# Designing a minibinder against a PilZ domain-containing protein

The target was a PilZ domain-containing protein from Myxococcota.

Target sequence: MTSPLSKDTPIARSLARSRGKGSALSTGSNASTGRRVHERFERRLKVIVHHDGRQIETITRNISLGGMYLVANECLPYGAKVELEIYLPALKEDVKVAAIVRWEKPDGMGVQFGSLRAREVWAFNQLFKSAVGE

Starting binder sequence: SNMSPEQLDHAYNKRLMRAFMRVKAKKGKSPKDVQAFKNAAQDYLNFLNKNRETYPFADAGYDFLDDIEEDFLAIQ

The two are predicted to dock like this:
């Protein structure tokens, strides 16, 4: 069962309602969330990032249908094309998903998926459902 | 500018991360650094909003903004 409340709530629309400069970002507890097309779920999955014949072991901080925040001590440059090796519990198999690095932080990187197959979308949604009840 | 949307995206998110690191280094106690962060975040948001319908990687930019703004709020 999915949560009745999405993390991609109208909060982002309220942030855009009146102010275009700094003030919307300075509103304290308003995280300016909801601009995301896809809800992000806090899940910890092991992901092996394949790039130029090398492998980087990472752990996700959060996951969406559009991409992942990968925690790693070795980050790849923006624009790097990678293949993500992910075990999806609902499929009981490892899948390989194409992605591109879109941002970097000292502790990791954000990647955006290229295309997900329907069975992968379904499997991710099963993963997201299992934690929403908490 | 002759920069592609992807090159502009990279420049904006680098500027924003650097501005955040300056705020973090002084634990949010430099008003100038805080303002520079807010300006960088707004400039990136404006770029993403302007290109939302045509730039396929805009969602990753919004994710980055949300994440780094949460980190910024946690410094307070």

All structures and changes in binding described here were computed, and none was checked by experiment.

## Helices 1 and 3 around target Arg102

The first candidate, Glu6Phe in binder helix 1, was predicted to bind far worse than the starting design, which served as the template. Glu6 had made a salt bridge with target Arg102 and a backbone hydrogen bond to target Tyr78. Phenylalanine cannot pair with a positive charge, which may have contributed, but the modelled complex was too uncertain to show what it did instead.

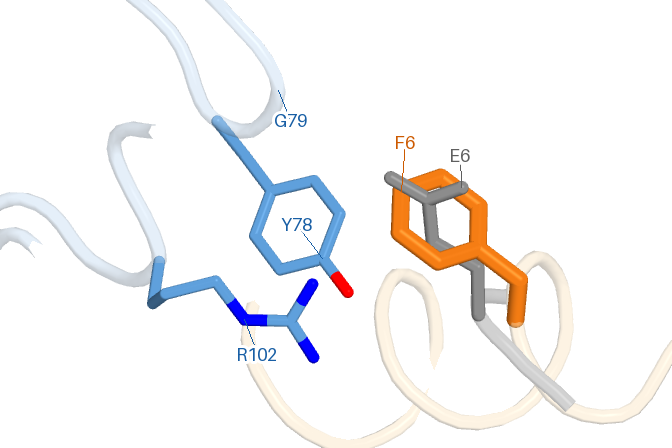
Glu6Phe beside target Tyr78 and Arg102, with the old side chain in gray, the new one in orange and target residues in blue. These views use one predicted model apiece and draw its polar contacts as dashes; the text follows the consensus of the predictions, so the two can differ.

Ala60Glu, in helix 3, was predicted to be very harmful. The small alanine had rested against target Arg102 and Gln112, and with glutamate the binder could not be placed reliably. A nearby arginine evidently did not guarantee a good site for an acid, perhaps because a carboxylate enclosed there would lose too much contact with water.

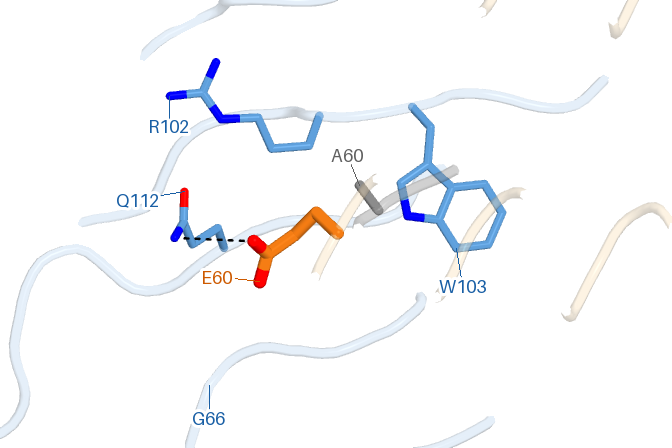
Ala60Glu among target Gly66, Arg102, Trp103 and Gln112.

Combining Glu6Leu/Asp63Glu/Phe64Trp/Glu69Ser gave much worse predicted binding, and the template stayed unchanged. Glu6 had paired with target Arg102. In helix 3, Asp63 had paired with target Arg36 and Arg40, and Glu69 with target Arg35, while Phe64 had lain against target Trp103. The candidate removed two of these acids, lengthened the third and enlarged the ring. It yielded no dependable structure, and no single edit could be blamed.

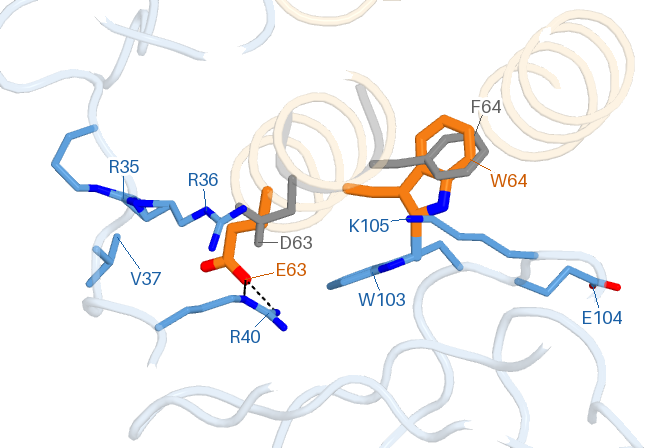
Asp63Glu and Phe64Trp with target Arg35, Arg36, Arg40, Trp103 and Lys105.

With Ala60Phe the design was predicted to bind better, and it became the template. The ring kept alanine's contacts with target Arg102 and Gln112 and also reached target Arg40, Gly66, Gly67 and Val111. As the binder settled differently, its Asp59 gained a hydrogen bond to the backbone of target Val37, and its Asp67 gained one to target Tyr69, although its Phe57 left target Gln112.

Glycines leave backbone exposed for a flat ring to cover, and valine offers nonpolar surface. Taken with the glutamate result, this suggested a site with room to spare and a preference for a hydrophobic occupant.

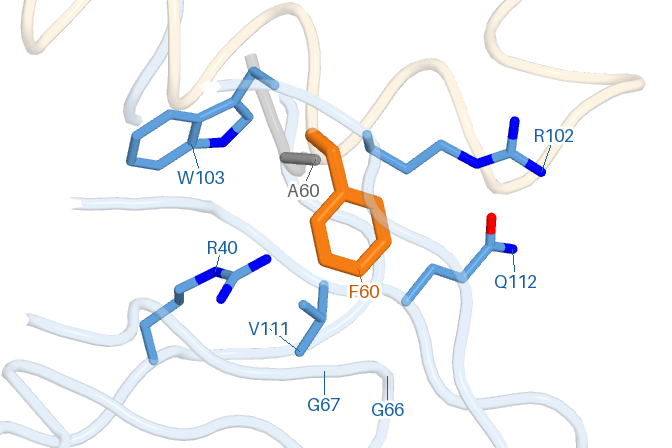
Ala60Phe amid target Arg40, Gly66, Gly67, Arg102, Val111 and Gln112.

Lys38Pro/Phe57Met/Asp67Tyr/Asp71Ala was predicted to bind far worse than this new template, with no trustworthy placement on the target. Binder Asp67 and Asp71 had both formed salt bridges with target Lys105, and Phe57 had leaned on target Arg102. Lys38 had no lasting contact, but a proline there could distort helix 2. Lost charge pairing and a damaged fold were both plausible causes.

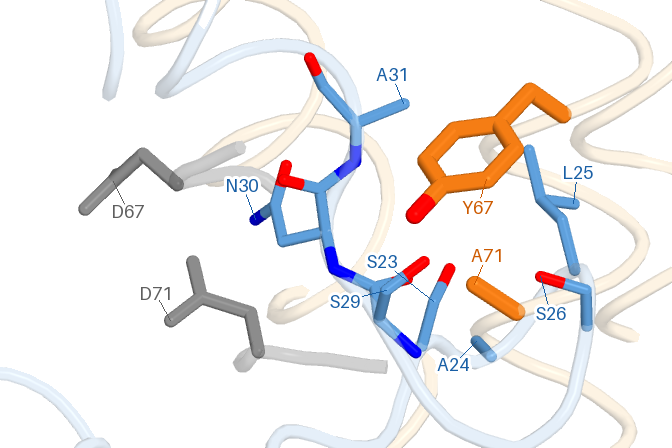
Asp67Tyr and Asp71Ala, with the candidate overlaid on the template's pose, near target Ser23, Leu25, Ser29 and Asn30.

## The target's Tyr78 and Trp103 surface and the rim near Arg35

Together, Asn13Gln/Asn49Asp/Tyr62Glu/Leu73Glu were predicted to be helpful, and all four were carried forward. In helix 1, Gln13 preserved asparagine's hydrogen bond to the backbone of target Arg102 and its contact with target Trp103, and the longer side chain also reached target Tyr78. Binder position 49 lost a hydrogen bond to target Arg35. Tyr62 had lain against target Ser32 and Arg35, whereas Glu62 only grazed the arginine, and position 73 stayed off the interface.

Three added acids may have suited this arginine-rich target at a distance. Their effect could not be separated from that of Gln13 or from the accompanying shift of the binder.

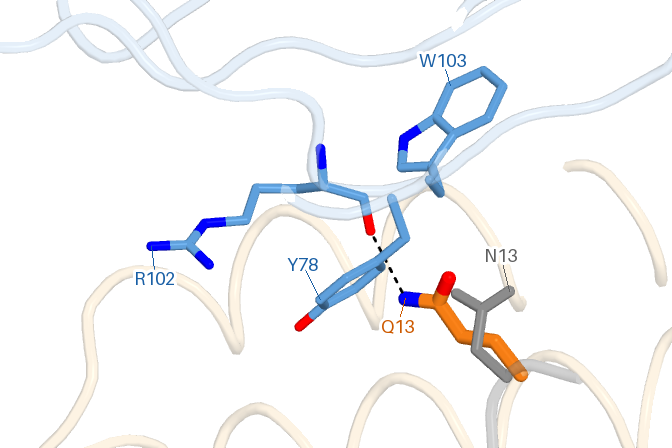
Asn13Gln with target Tyr78, Arg102 and Trp103, the old binder overlaid on the new pose.

Predicted binding was much worse for Glu6Gln/Arg52Ala/Glu62Ser/Leu65Arg. Gln6 retained the backbone hydrogen bond to target Tyr78 but lost the salt bridge with target Arg102. Ala52, Ser62 and Arg65 made no lasting contacts, and in the shifted complex binder Asp67 lost its hydrogen bond to target Tyr69. Removing binder Arg52 from beside target Arg35 should have eased a repulsion, but any such benefit was apparently outweighed.

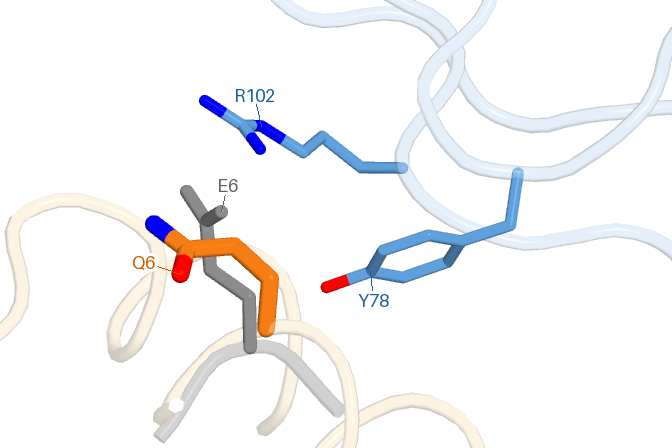
Glu6Gln beside target Tyr78 and Arg102, the old binder overlaid on the new pose.

The candidate Asp9Gln/Lys38Asn/Glu62Asp/Phe64Tyr was predicted to bind far worse. The edited sites explained little: Gln9 still hydrogen-bonded to target Tyr78, positions 38 and 62 remained marginal, and Tyr64 touched target Lys105 as well as Trp103. The clearer change was at binder Asp67, which lost both its hydrogen bond to target Tyr69 and its salt bridge with target Lys105. The harm may therefore have been indirect, through a repositioned binder.

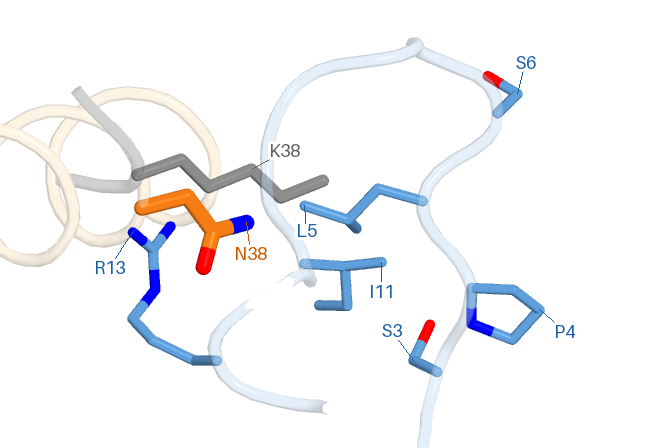
Lys38Asn near target Leu5, Ser6, Ile11 and Arg13.

Met21Glu, in helix 1, was predicted to be harmless but no improvement, and it was not kept. Neither side chain held a steady contact with the target in this template, which probably explained why so large a change in chemistry mattered so little.

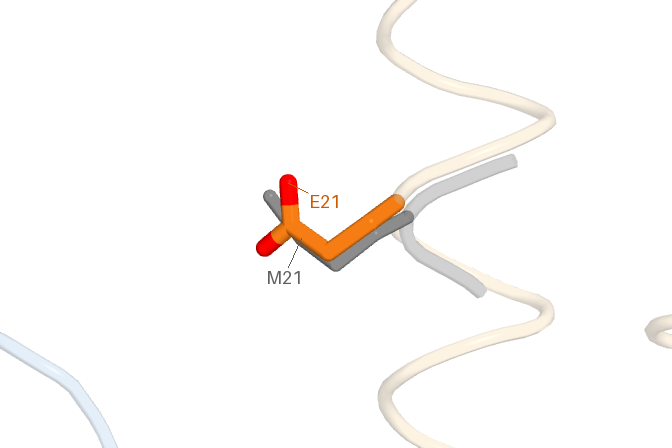
Met21Glu, with no target residue close enough to be drawn.

## The target's Arg35 to Arg40 loop and the flanking aromatics

The single edit Asp59Leu, in helix 3, was predicted to be very harmful. In this template Asp59 only brushed target Arg35, Arg36 and Val37, and leucine sat more firmly against the valine. However, the binder moved: its Glu6 lost the backbone hydrogen bond to target Tyr78, and its Asp67 lost the polar links to target Tyr69 and Lys105. An acid beside this basic loop may have helped orient the helix even without close contacts.

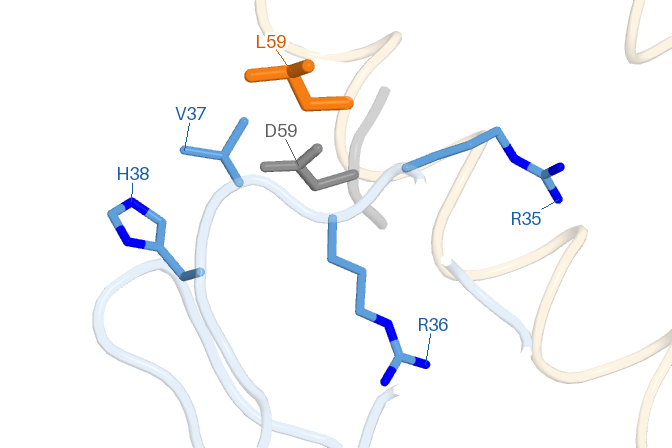
Asp59Leu alongside target Arg35, Arg36, Val37 and His38.

Asp9Asn/Val34Asp/Ala41Glu/Asp49Met was predicted to bind much worse, and its position on the target was left uncertain. Of the residues replaced, only Asp9 had a steady partner, target Tyr78, to which it hydrogen-bonded. Asparagine might have weakened that bond, or the new charges at positions 34 and 41 might have unsettled helix 2. The contacts could not distinguish these possibilities.

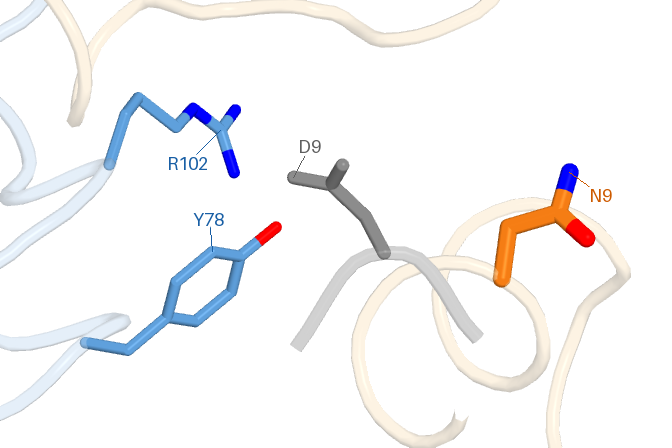
Asp9Asn near target Tyr78 and Arg102, with the candidate overlaid on the template's pose.

For Phe37Gln/Asp49Glu/Phe64Glu/Glu73Pro, the prediction was far worse binding, without a reliable complex. Phe64 had rested on target Trp103, and glutamate is a poor substitute in a contact between aromatic rings. The other three positions had no regular target partners, although losing a hydrophobic residue from helix 2 or placing proline in helix 3 could have disturbed the fold.

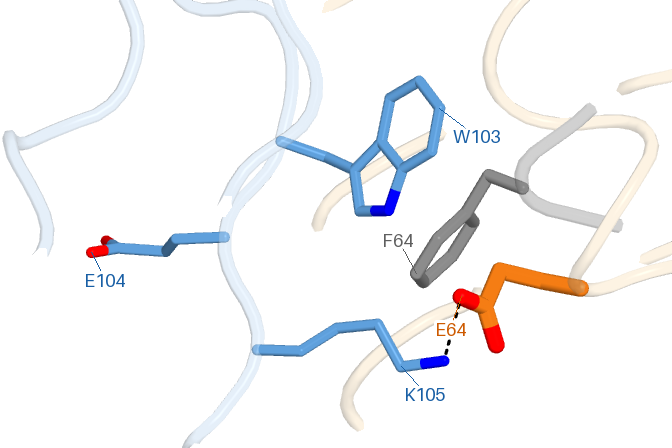
Phe64Glu next to target Trp103, Glu104 and Lys105.

Asp9Pro/Asp59Asn/Glu62Arg/Asp66Leu was predicted to be strongly harmful. Pro9 gave up the hydrogen bond to target Tyr78, and Leu66 exchanged a salt bridge with target Arg36 for packing against that residue and target Ser18. Asn59 lay against target Val37, while Arg62 brought a positive charge near target Arg35. Binder Asp67 again lost its polar links to target Tyr69 and Lys105. New contacts, including a salt bridge from binder Asp71 to target Arg61, apparently did not compensate in a candidate stripped of four acids.

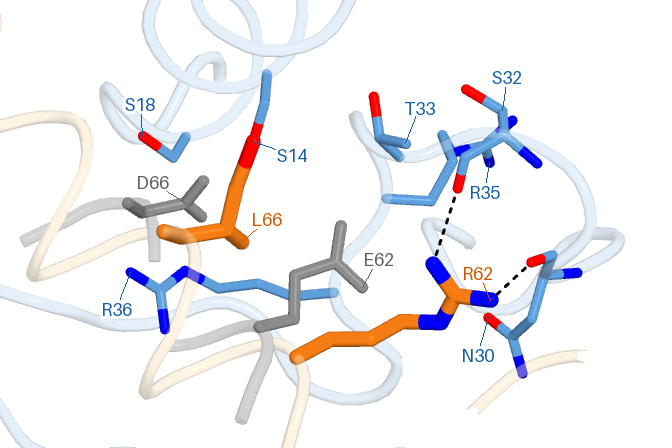
Asp66Leu and Glu62Arg with target Ser18, Ser32, Arg35 and Arg36.

## The target's Leu15 helix and the strands bearing Lys105 and Gln112

Met17Phe/Leu45Glu/Pro56Asp/Glu69Val was predicted to bind better and became the template. Three glancing contacts became definite ones. In helix 1, Phe17 lay against target Lys105 and Pro106. At the start of helix 3, Asp56 hydrogen-bonded to target Gln112, and further along Val69 met target Leu15. Glu45, in helix 2, only skimmed target Pro10, Arg17 and Arg35.

A ring against proline, a carboxylate beside an amide and valine against leucine are all good chemical matches. None was tested alone, so the gain belonged to the set.

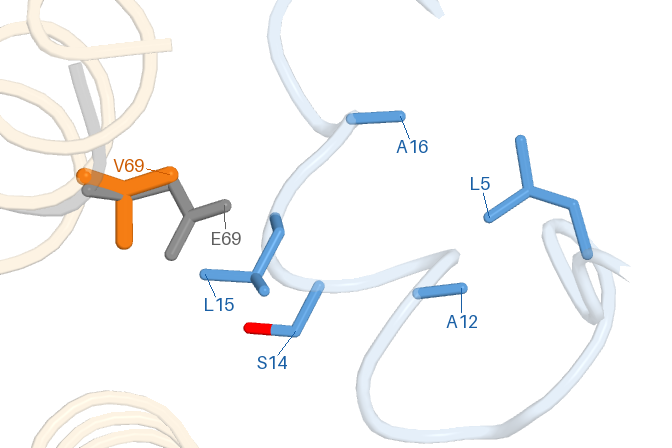
Glu69Val near target Ala12, Ser14, Leu15 and Ala16.

Against that template, Arg52Trp/Phe57Val/Asp59Gln/Val69Trp was predicted to bind far worse. Asp59 had by now formed a salt bridge and a backbone hydrogen bond with target Arg40, plus a hydrogen bond to the backbone of target Val37. Gln59 merely rested on that valine. Trp69 contacted target Pro10 instead of Leu15, and binder Asp56 lost its bond to target Gln112. Trp52 lay against target Arg35 and Val57 still touched target Arg102, but such packing seemed a poor exchange for the lost interactions.

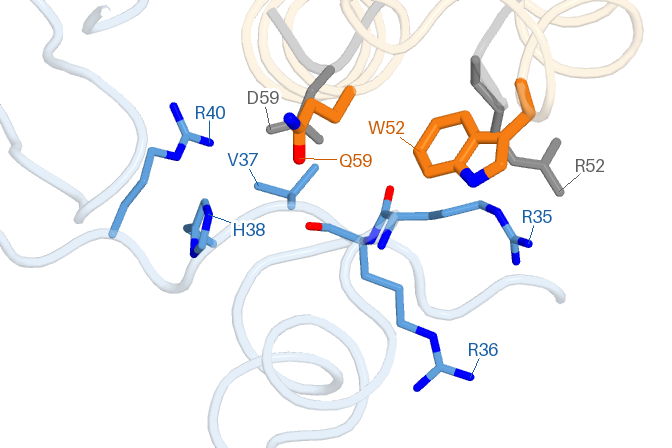
Asp59Gln and Arg52Trp beside target Arg35, Val37 and Arg40.

Much worse binding was predicted for Glu45Thr/Asp56Tyr/Phe57Gln/Phe64Lys, which produced no credible complex and was not retained. Glu45 had been peripheral, but the other edits replaced the binder's partners for target Gln112, Arg102 and Trp103. Lys64 would also have placed a positive charge near target Lys105. Any of these changes could have contributed.

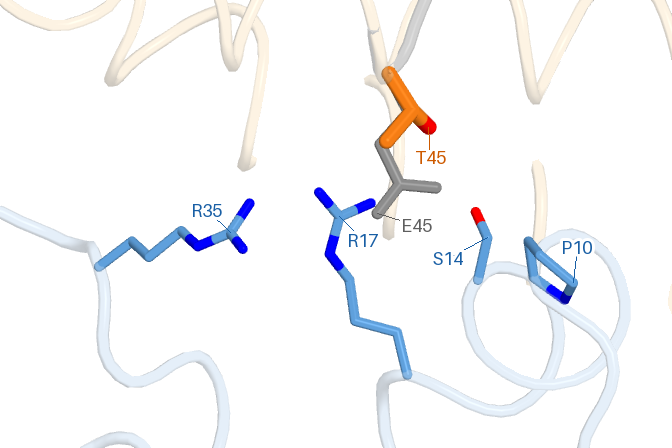
Glu45Thr near target Pro10, Ser14, Arg17 and Arg35, with the candidate overlaid on the template's pose.

## The whole interface

The best design carried Asn13Gln/Met17Phe/Leu45Glu/Asn49Asp/Pro56Asp/Ala60Phe/Tyr62Glu/Glu69Val/Leu73Glu. It was predicted to bind far better than the starting design, and its interface was modelled with confidence.

Final binder sequence: SNMSPEQLDHAYQKRLFRAFMRVKAKKGKSPKDVQAFKNAAQDYENFLDKNRETYDFADFGEDFLDDIVEDFEAIQ

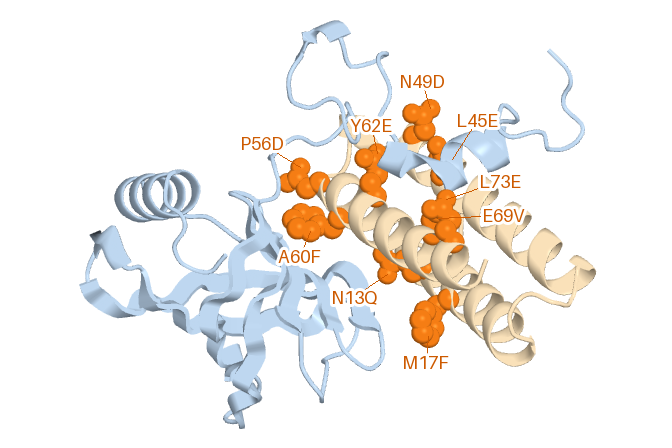
The final complex, with the target in pale blue, the binder in pale orange and side chains that differ from the start as orange spheres.

The predictions favored an aromatic center on helix 3. Phe60, the only improvement isolated by a single edit, covered target Gly66, Gly67, Arg102, Val111 and Gln112. Beside it, binder Phe57 met target Arg102 and binder Phe64 met target Trp103. Every candidate replacing either fared poorly, though always with other edits present.

They also favored acids facing the target's basic residues: binder Asp59 and Asp63 at target Arg40, Asp63 and Asp66 at target Arg36, and Asp67 and Asp71 at target Lys105, with Asp67 also bonded to target Tyr69. On helix 1, the polar Glu6, Asp9, His10 and Gln13 surrounded target Tyr78. Grouped edits supported an aromatic residue at binder position 17, a hydrogen-bonding acid at 56 and a small hydrophobic side chain at 69.

The predictions disfavored an acid at binder position 60 and hydrophobic replacements for Glu6 or Asp59. Less directly, they warned against new prolines in the helices and against gaining local packing at the expense of the surrounding salt bridges and hydrogen bonds.